# Tuning a minibinder against a DUF952 domain-containing protein

The starting design is a 66-residue, three-helix minibinder that lays its first and third helices against a DUF952 domain-containing protein from Cyanophyceae. All structures here are predicted, and the binding outcomes are computed from them rather than measured.

Target sequence: MQIVFHIVARKETENRKSRAYYEPSSLLTEGFIHCSYLHQVCRVANLFYQGQTDLLLMEIDKTKIGCQVIDEDLYDSGETFPHVYGKIPWYAVIAVHEFPTNEDGTFNLPSSVVAK

Starting binder: MSARERRRERIKEAVEEIKRRAREIRESGSSDSEAKRELFDFLEDMAPPGDLIDAYALAEKKLDER

In silico complex, binder last:
């Protein structure tokens, strides 16, 4: 099973029960949803989300997304990330994990992810 | 030109602006922490196309280069 992850604020998941798809504003403005492979999650969190609270980590079955997923390095950073070019059906989301910071504001993978 | 191609051209322009700004900051003599804050503030003001995470990854790389 191929897995990608997506870091999201809890408020962005509030429509889950009323909609078949996760469709964040970035899909409308940028044309894709930014995701991470497991080994990239904490670095992205510490780079962009450090100190932020009330975050969730969506665990997604890549094979169930349905739309094109492209590993890209758009900004020539030296690293590719999986970009999802369409909305993600909620049935592709295997789990939604709490993603709290450590005391110093950094992140580690949730134990619920590592135990799998 | 497709929407994806247009976005890539806009991103290409943003990449060059980020590189230029990073060079200016490095040449100004800012400390590492000041330089990171200055470049990230620039990114938020510029509102680069694509996800900000991708732009931040580039900015981090450019600040770490010797």
């Amino acid at each position: 099973m191929q897995i990608v992850f997506h870091i999201v604020a809890r408020k962005e998941t509030e429509n889950r029960k009323s909609r078949a798809y996760y469709e964040p504003s970035s899909l409308l403005t940028e044309g894709f949803i930014h995701c991470s492979y497991l080994h990239q999650v904490c670095r992205v969190a510490n780079l962009f989300y450090q100190g932020q609270t009330d975050l969730l980590l969506m665990e997604i079955d890549k094979t169930k997304i349905g739309c094109q997923v492209i590993d890209e390095d758009l900004y020539d950073s030296g690293e590719t990330f999986p970009h999802v070019y369409g909305k993600i059906p909620w049935y592709a989301v295997i789990a939604v994990h709490e993603f709290p910071t450590n005391e110093d504001g950094t992140f580690n993978l949730p134990s619920s992810v590592v135990a799998k | 030109m497709s929407a994806r191609e247009r976005r890539r051209e806009r991103i290409k322009e943003a990449v060059e602006e980020i590189k230029r700004r990073a060079r200016e900051i490095r040449e100004s003599g800012s400390s590492d922490s000041e330089a990171k804050r200055e470049l990230f503030d620039f990114l938020e003001d510029m509102a680069p196309p694509g996800d900000l995470i991708d732009a931040y990854a580039l900015a981090e790389k450019k600040l770490d280069e010797r």

Both helices gather around Y75, a tyrosine on a target loop. Helix 3 also sets L52, I53 and Y56 against a hydrophobic patch that includes target V44, L47 and F48, while its D54 hydrogen bonds to target H34 and H83. Helix 1 adds salt bridges to target E72 and D76.

Each variant is made from, and compared with, the best design so far, which I call the working design. Residues belong to the binder unless marked as the target's.

## The ends of helix 3

The first variant, P49F, replaces the proline that opens helix 3, whose backbone hydrogen bonds to target Y75. Following this mutation, the binder is predicted to hold the target less tightly. No reliable pose emerges, so I can only suggest that compact, rigid proline suits this turn better than a bulky ring.

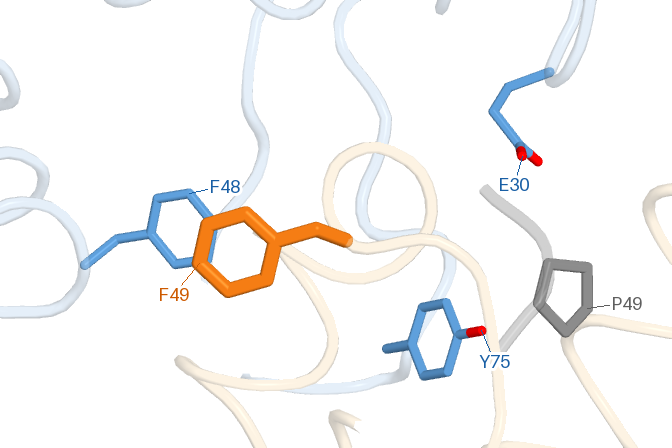
P49F, laid onto the earlier design's pose, with the old side chain gray, the new one orange and target E30, F48 and Y75 blue. Throughout, dashed lines are the polar contacts of just the one model drawn; some don't hold up in repeat predictions, and the text doesn't count them.

Toward the other end, K61E reverses the charge of a lysine resting on target S77. The prediction is that K61E weakens binding. The binder's placement becomes uncertain, but target D76 and E79 lie in the same loop as that serine and could repel a glutamate.

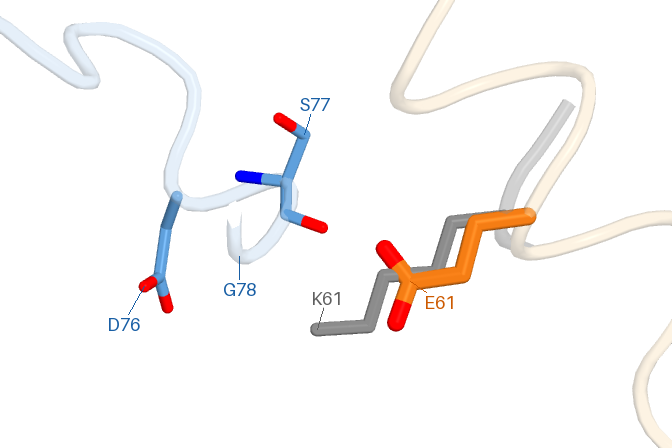
K61E beside target D76, S77 and G78.

## Around the target's Y75 loop

I11E/K19E changes two helix 1 residues: I11 lies against target L74 and Y75, and K19 forms a salt bridge with target D76. The change is computed to hurt binding. There is no trustworthy pose to inspect. Putting charge into a hydrophobic contact and facing an acid with another acid are both plausible costs.

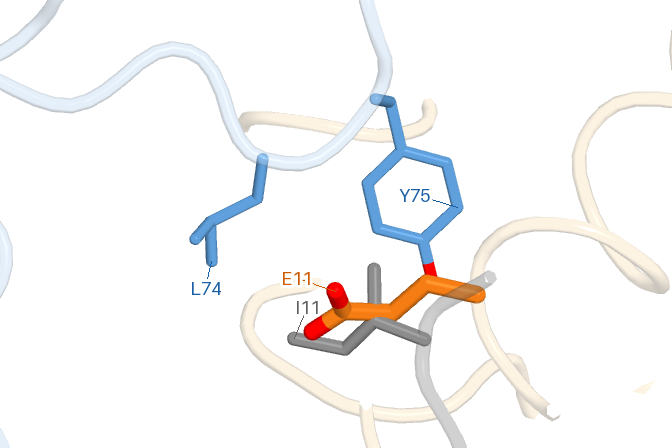
I11E next to target L74 and Y75.

V15I/E44R enlarges a valine touching target Y75 and reverses a helix 2 charge that has no steady target contact. As far as predicted binding goes, the pair is beneficial, and it enters the working design. I15 still meets target Y75 and R44 finds no lasting partner, while R8 loses its salt bridge to target E72 and I11 leaves target L74. Fuller packing or a less negative binder could explain the gain.

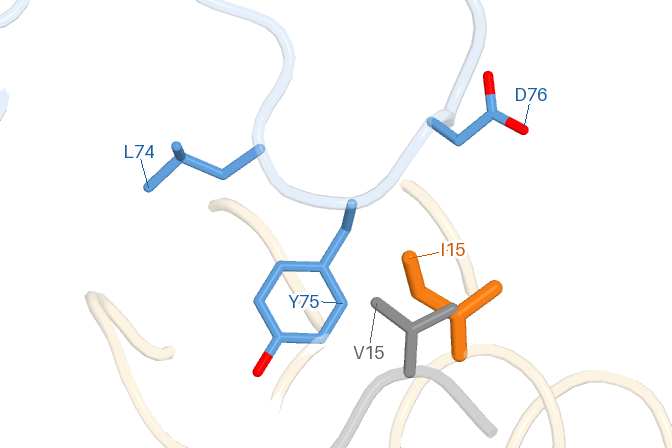
V15I with target L74, Y75 and D76.

L58A trims a helix 3 leucine that sits against target Y75 and S77. Computationally, this variant binds unfavorably compared with the working design. Alanine reaches both residues, though presumably with less buried surface. The start of the helix also loses its backbone hydrogen bonds to target Y75 and E30, and D51 bonds to that tyrosine but approaches the like-charged glutamate.

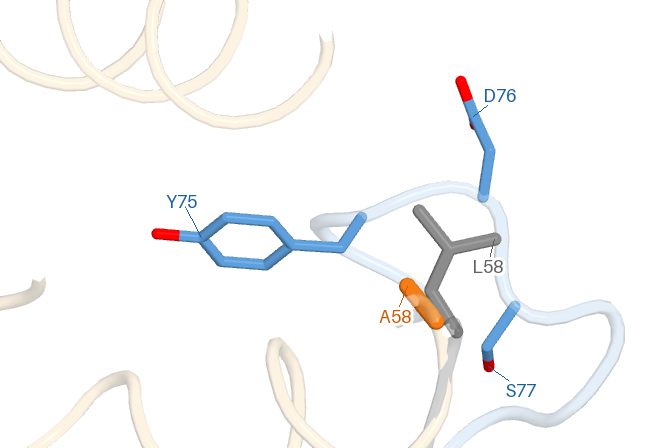
L58A against target Y75, D76 and S77.

D51L swaps the aspartate lying against target F32 and H34 for a hydrophobic side chain of similar shape. With D51L, modelled binding comes out weaker than for the working design. Leucine touches target E30, F32 and Y75, but P49 and G50 lose their backbone hydrogen bonds to the target. Aspartate often stabilizes a helix's first turn, which may matter here.

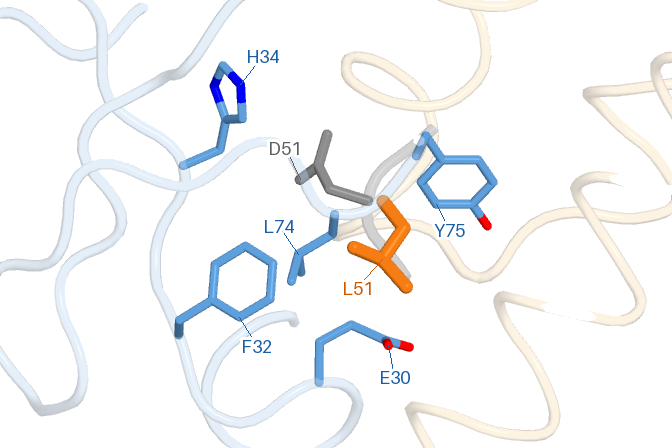
D51L among target E30, F32, H34, L74 and Y75.

Back on helix 1, A14E puts an acid where a small alanine touches target Y75. Following A14E, the binder is expected to bind less tightly. E14 hydrogen bonds to the tyrosine, but the P49 and G50 backbone bonds disappear and D51 ends up near target E30. In this setting, the new bond apparently does not pay for the rearrangement.

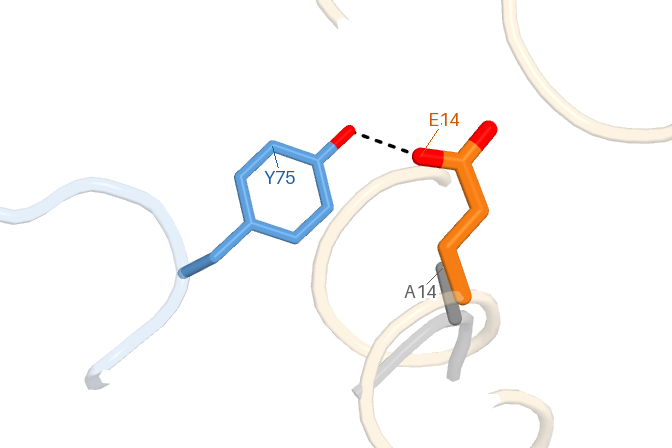
A14E beside target Y75.

A55V enlarges another alanine touching target Y75, this one on helix 3. My reading of the prediction is that A55V weakens binding. Valine keeps the contact and no others change, so the contacts don't explain the result. Crowding or valine's poorer fit in helices could be responsible.

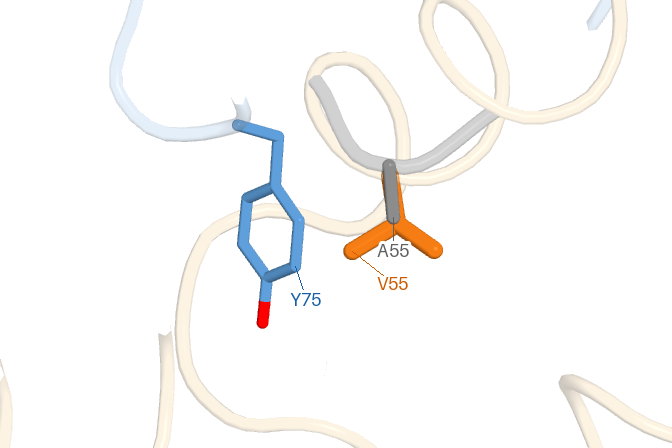
A55V beside target Y75.

## The target's histidines and the E30 edge

In R7Y/D54E, the arginine being replaced leans on target E30 and hydrogen bonds to its backbone, while the aspartate bonds to target H34 and H83 and touches target Y75. The change hurts predicted binding badly, leaving no dependable pose. I suspect glutamate is too long to meet both histidines, although losing the arginine may contribute.

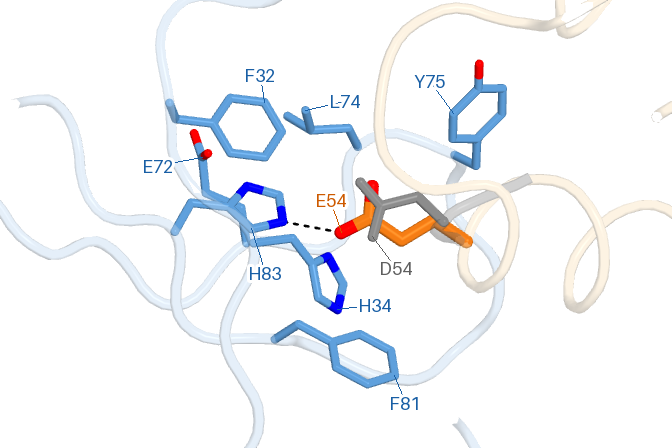
D54E with surrounding target residues, including H34, Y75 and H83.

P48K/A57G replaces a loop proline touching target Y75 and a helix 3 alanine touching target F81. For computed binding, the pair is detrimental. K48 lies against target E30, G57 only grazes target S77, and the losses elsewhere include a salt bridge from E60 to target R43. Both mutations add backbone flexibility, which probably makes the bound shape harder to hold.

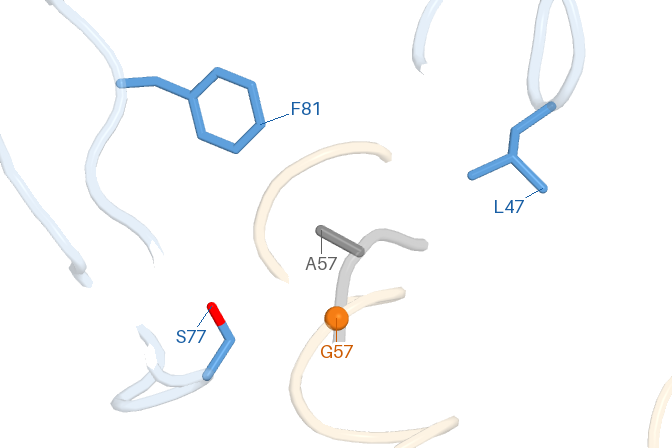
A57G near target L47, S77 and F81.

R7I changes only the arginine that bonds to the backbone of target E30. Computationally, it compares unfavorably with the working design. Isoleucine still touches that glutamate, but its side chain cannot donate a hydrogen bond, a likely cost. A57 also leaves target F81, and salt bridges gained from R4 and R8 to target E72 apparently fail to compensate.

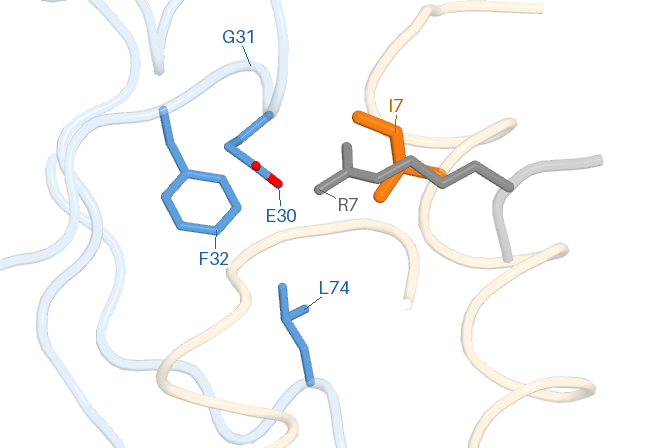
R7I with target E30, G31, F32 and L74.

## Where helix 3 meets target Y75

P49L returns to the proline whose backbone bonds to target Y75. With P49L, predicted binding comes out far weaker than for the working design, and the binder cannot be placed with confidence. Both aromatic and aliphatic replacements have now lost ground, suggesting that proline's backbone constraint is what counts.

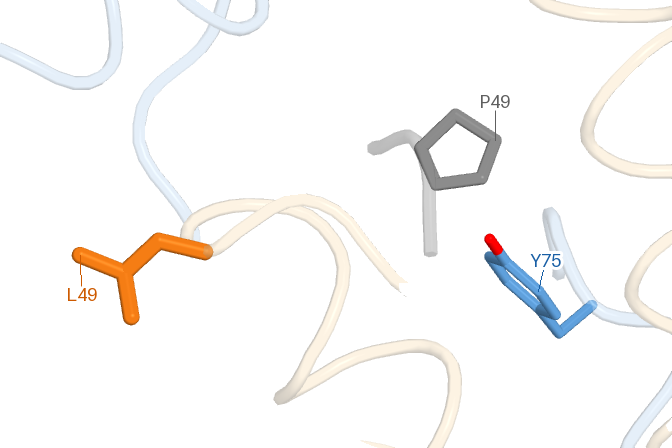
P49L, laid onto the earlier design's pose, beside target Y75.

I15V/L58A shrinks two side chains touching target Y75, with L58 also meeting target S77. Following these mutations, the binder is predicted to bind less tightly. Both smaller residues keep their partners, but P49 loses its backbone bond and D51 trades target F32 and H34 for target Y75. This resembles L58A alone, so it says little about position 15.

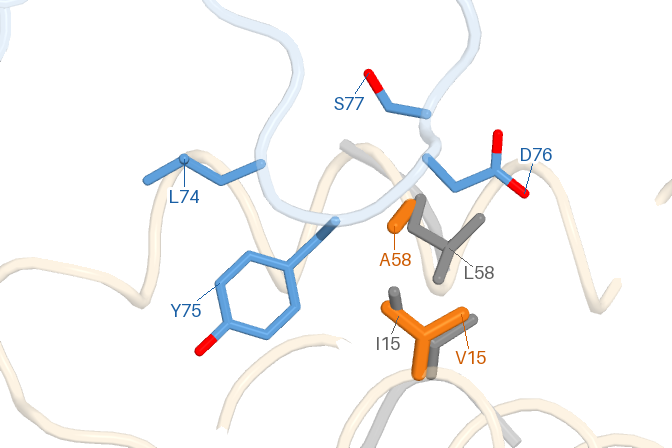
L58A and I15V around target L74, Y75, D76 and S77.

D51T/A55V puts beta-branched residues in place of the aspartate on target F32 and H34 and the alanine on target Y75. The expectation from modelling is that this weakens binding. No convincing pose is available. A55V was already unfavorable alone, so threonine's share remains unknown.

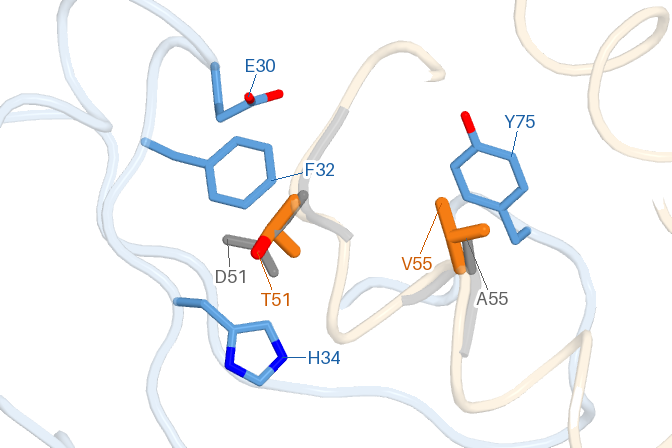
D51T and A55V with target E30, F32, H34 and Y75.

## The hydrophobic patch and neighboring loops

Y56F/A57F removes the hydroxyl from a tyrosine on target L47 and F48, and adds a ring where alanine touches target F81. The change helps predicted binding and is carried forward. F56 keeps its partners, while F57 spans target R43, V44, L47 and F81. I11 regains target L74, though E60 loses its salt bridge to target R43. Better coverage of the hydrophobic patch is a likely reason, but neither mutation is tested alone.

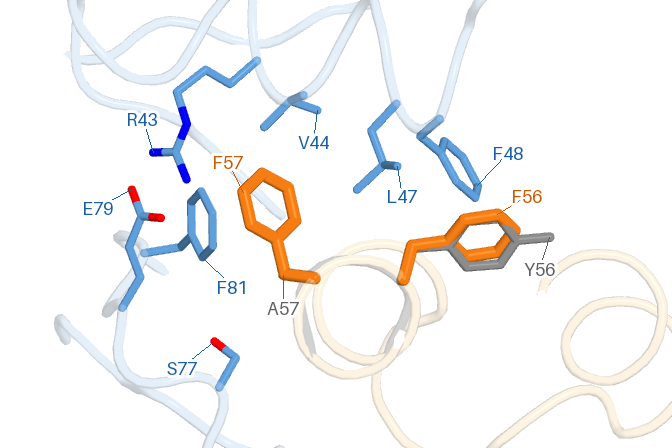
A57F and Y56F with target residues including R43, V44, L47, F48 and F81.

A14E/A47V revisits the alanine on target Y75 and alters a loop alanine with no lasting target contact. As far as modelled binding goes, the pair is beneficial, and both mutations stay. E14 hydrogen bonds to target Y75, V47 brushes it, and D51 shifts onto it from target F32 and H34. P49 loses its backbone bond, but G50 keeps its own. Since A14E alone was unfavorable earlier, the difference may come from V47, the new phenylalanines or both.

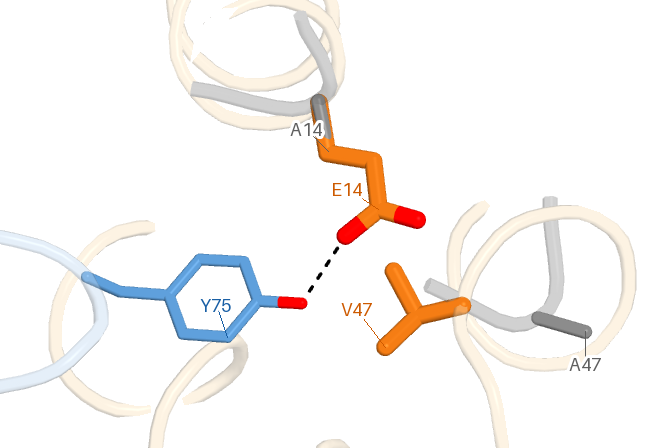
A14E and A47V around target Y75.

D51E/A55M lengthens two side chains that now both touch target Y75. Computationally, this variant binds very unfavorably compared with the working design, and its pose is unresolved. Every substitution tried at either position has come with a loss, which would fit a snug space suited to the original residues.

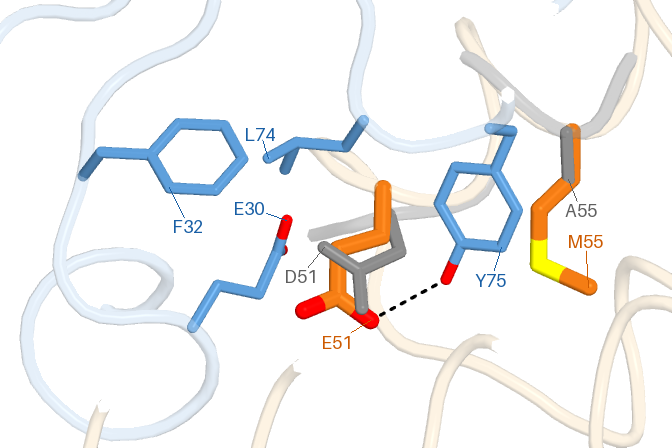
D51E and A55M near target E30, F32, L74 and Y75.

F57Y/L58E adds a hydroxyl to the ring spanning target R43, V44, L47 and F81, and replaces the leucine on target Y75 and S77 with an acid. Predicted binding comes out far weaker, with no reliable placement. Burying polar groups may be costly, and target D76 and E79 could repel E58, but the two mutations' effects cannot be separated.

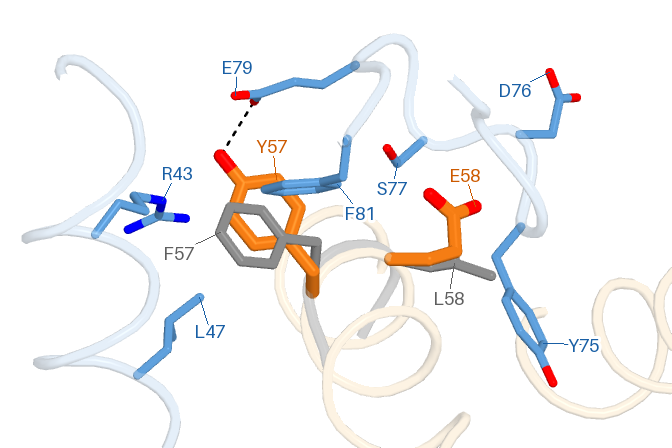
F57Y and L58E with target residues including L47, Y75, D76, E79 and F81.

## Helix 2, behind the contact face

L43I changes the branching of a helix 2 side chain that has no steady contact with the target. Following L43I, the binder is predicted to bind more tightly, and the mutation is kept. I43 makes no steady contact either, so the interface offers no explanation. A change in the binder's internal packing is one possibility.

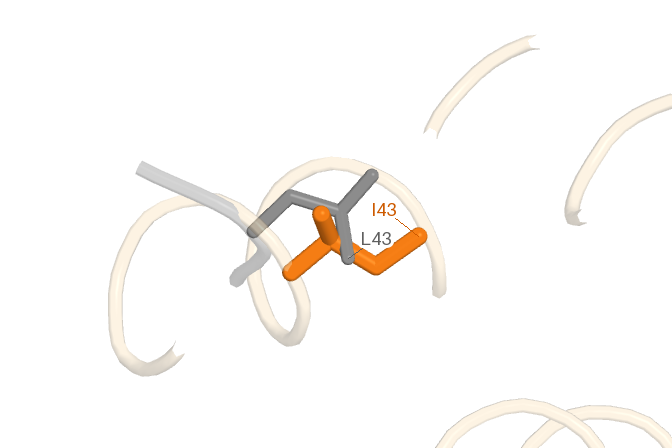
L43I, with no target residue close enough to draw.

## What this target wants

The best design overall carries A14E/V15I/L43I/E44R/A47V/Y56F/A57F. Its modelled interface is confident, and it is predicted to bind far better than the start.

Final binder: MSARERRRERIKEEIEEIKRRAREIRESGSSDSEAKRELFDFIRDMVPPGDLIDAFFLAEKKLDER

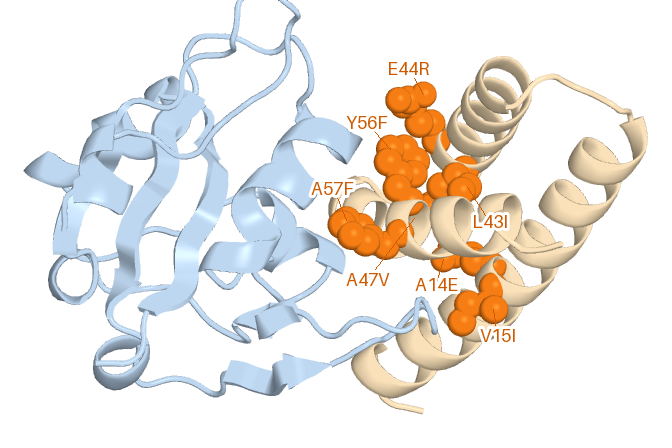
The final complex, with the target pale blue, the binder pale orange and side chains that differ from the start as orange spheres.

The predictions favor a close, mostly hydrophobic cradle for target Y75, with isoleucines at 11, 15 and 18, a small alanine at 55 and leucine at 58. A hydrogen-bonding glutamate at 14 can join them, depending on the surrounding sequence. Across the patch formed by target V44, L47, F48 and F81, they favor aliphatic L52 and I53 alongside phenylalanines at 56 and 57.

For the polar contacts, they favor keeping D54 against target H34 and H83, with arginine at 7, aspartate at 51 and lysine at 61. Proline is preferred at 49, probably for its shape, since its backbone bond is absent from the final design. Behind the interface, isoleucine is preferred to leucine at 43.

The predictions argue against larger side chains at 51 and 55, a more flexible backbone in and around helix 3, and new acids at 11, 19, 58 or 61 facing the target's acidic loop. Several of these warnings rest on paired mutations, so the clearest are those tested singly: keep R7, P49, D51, A55, L58 and K61.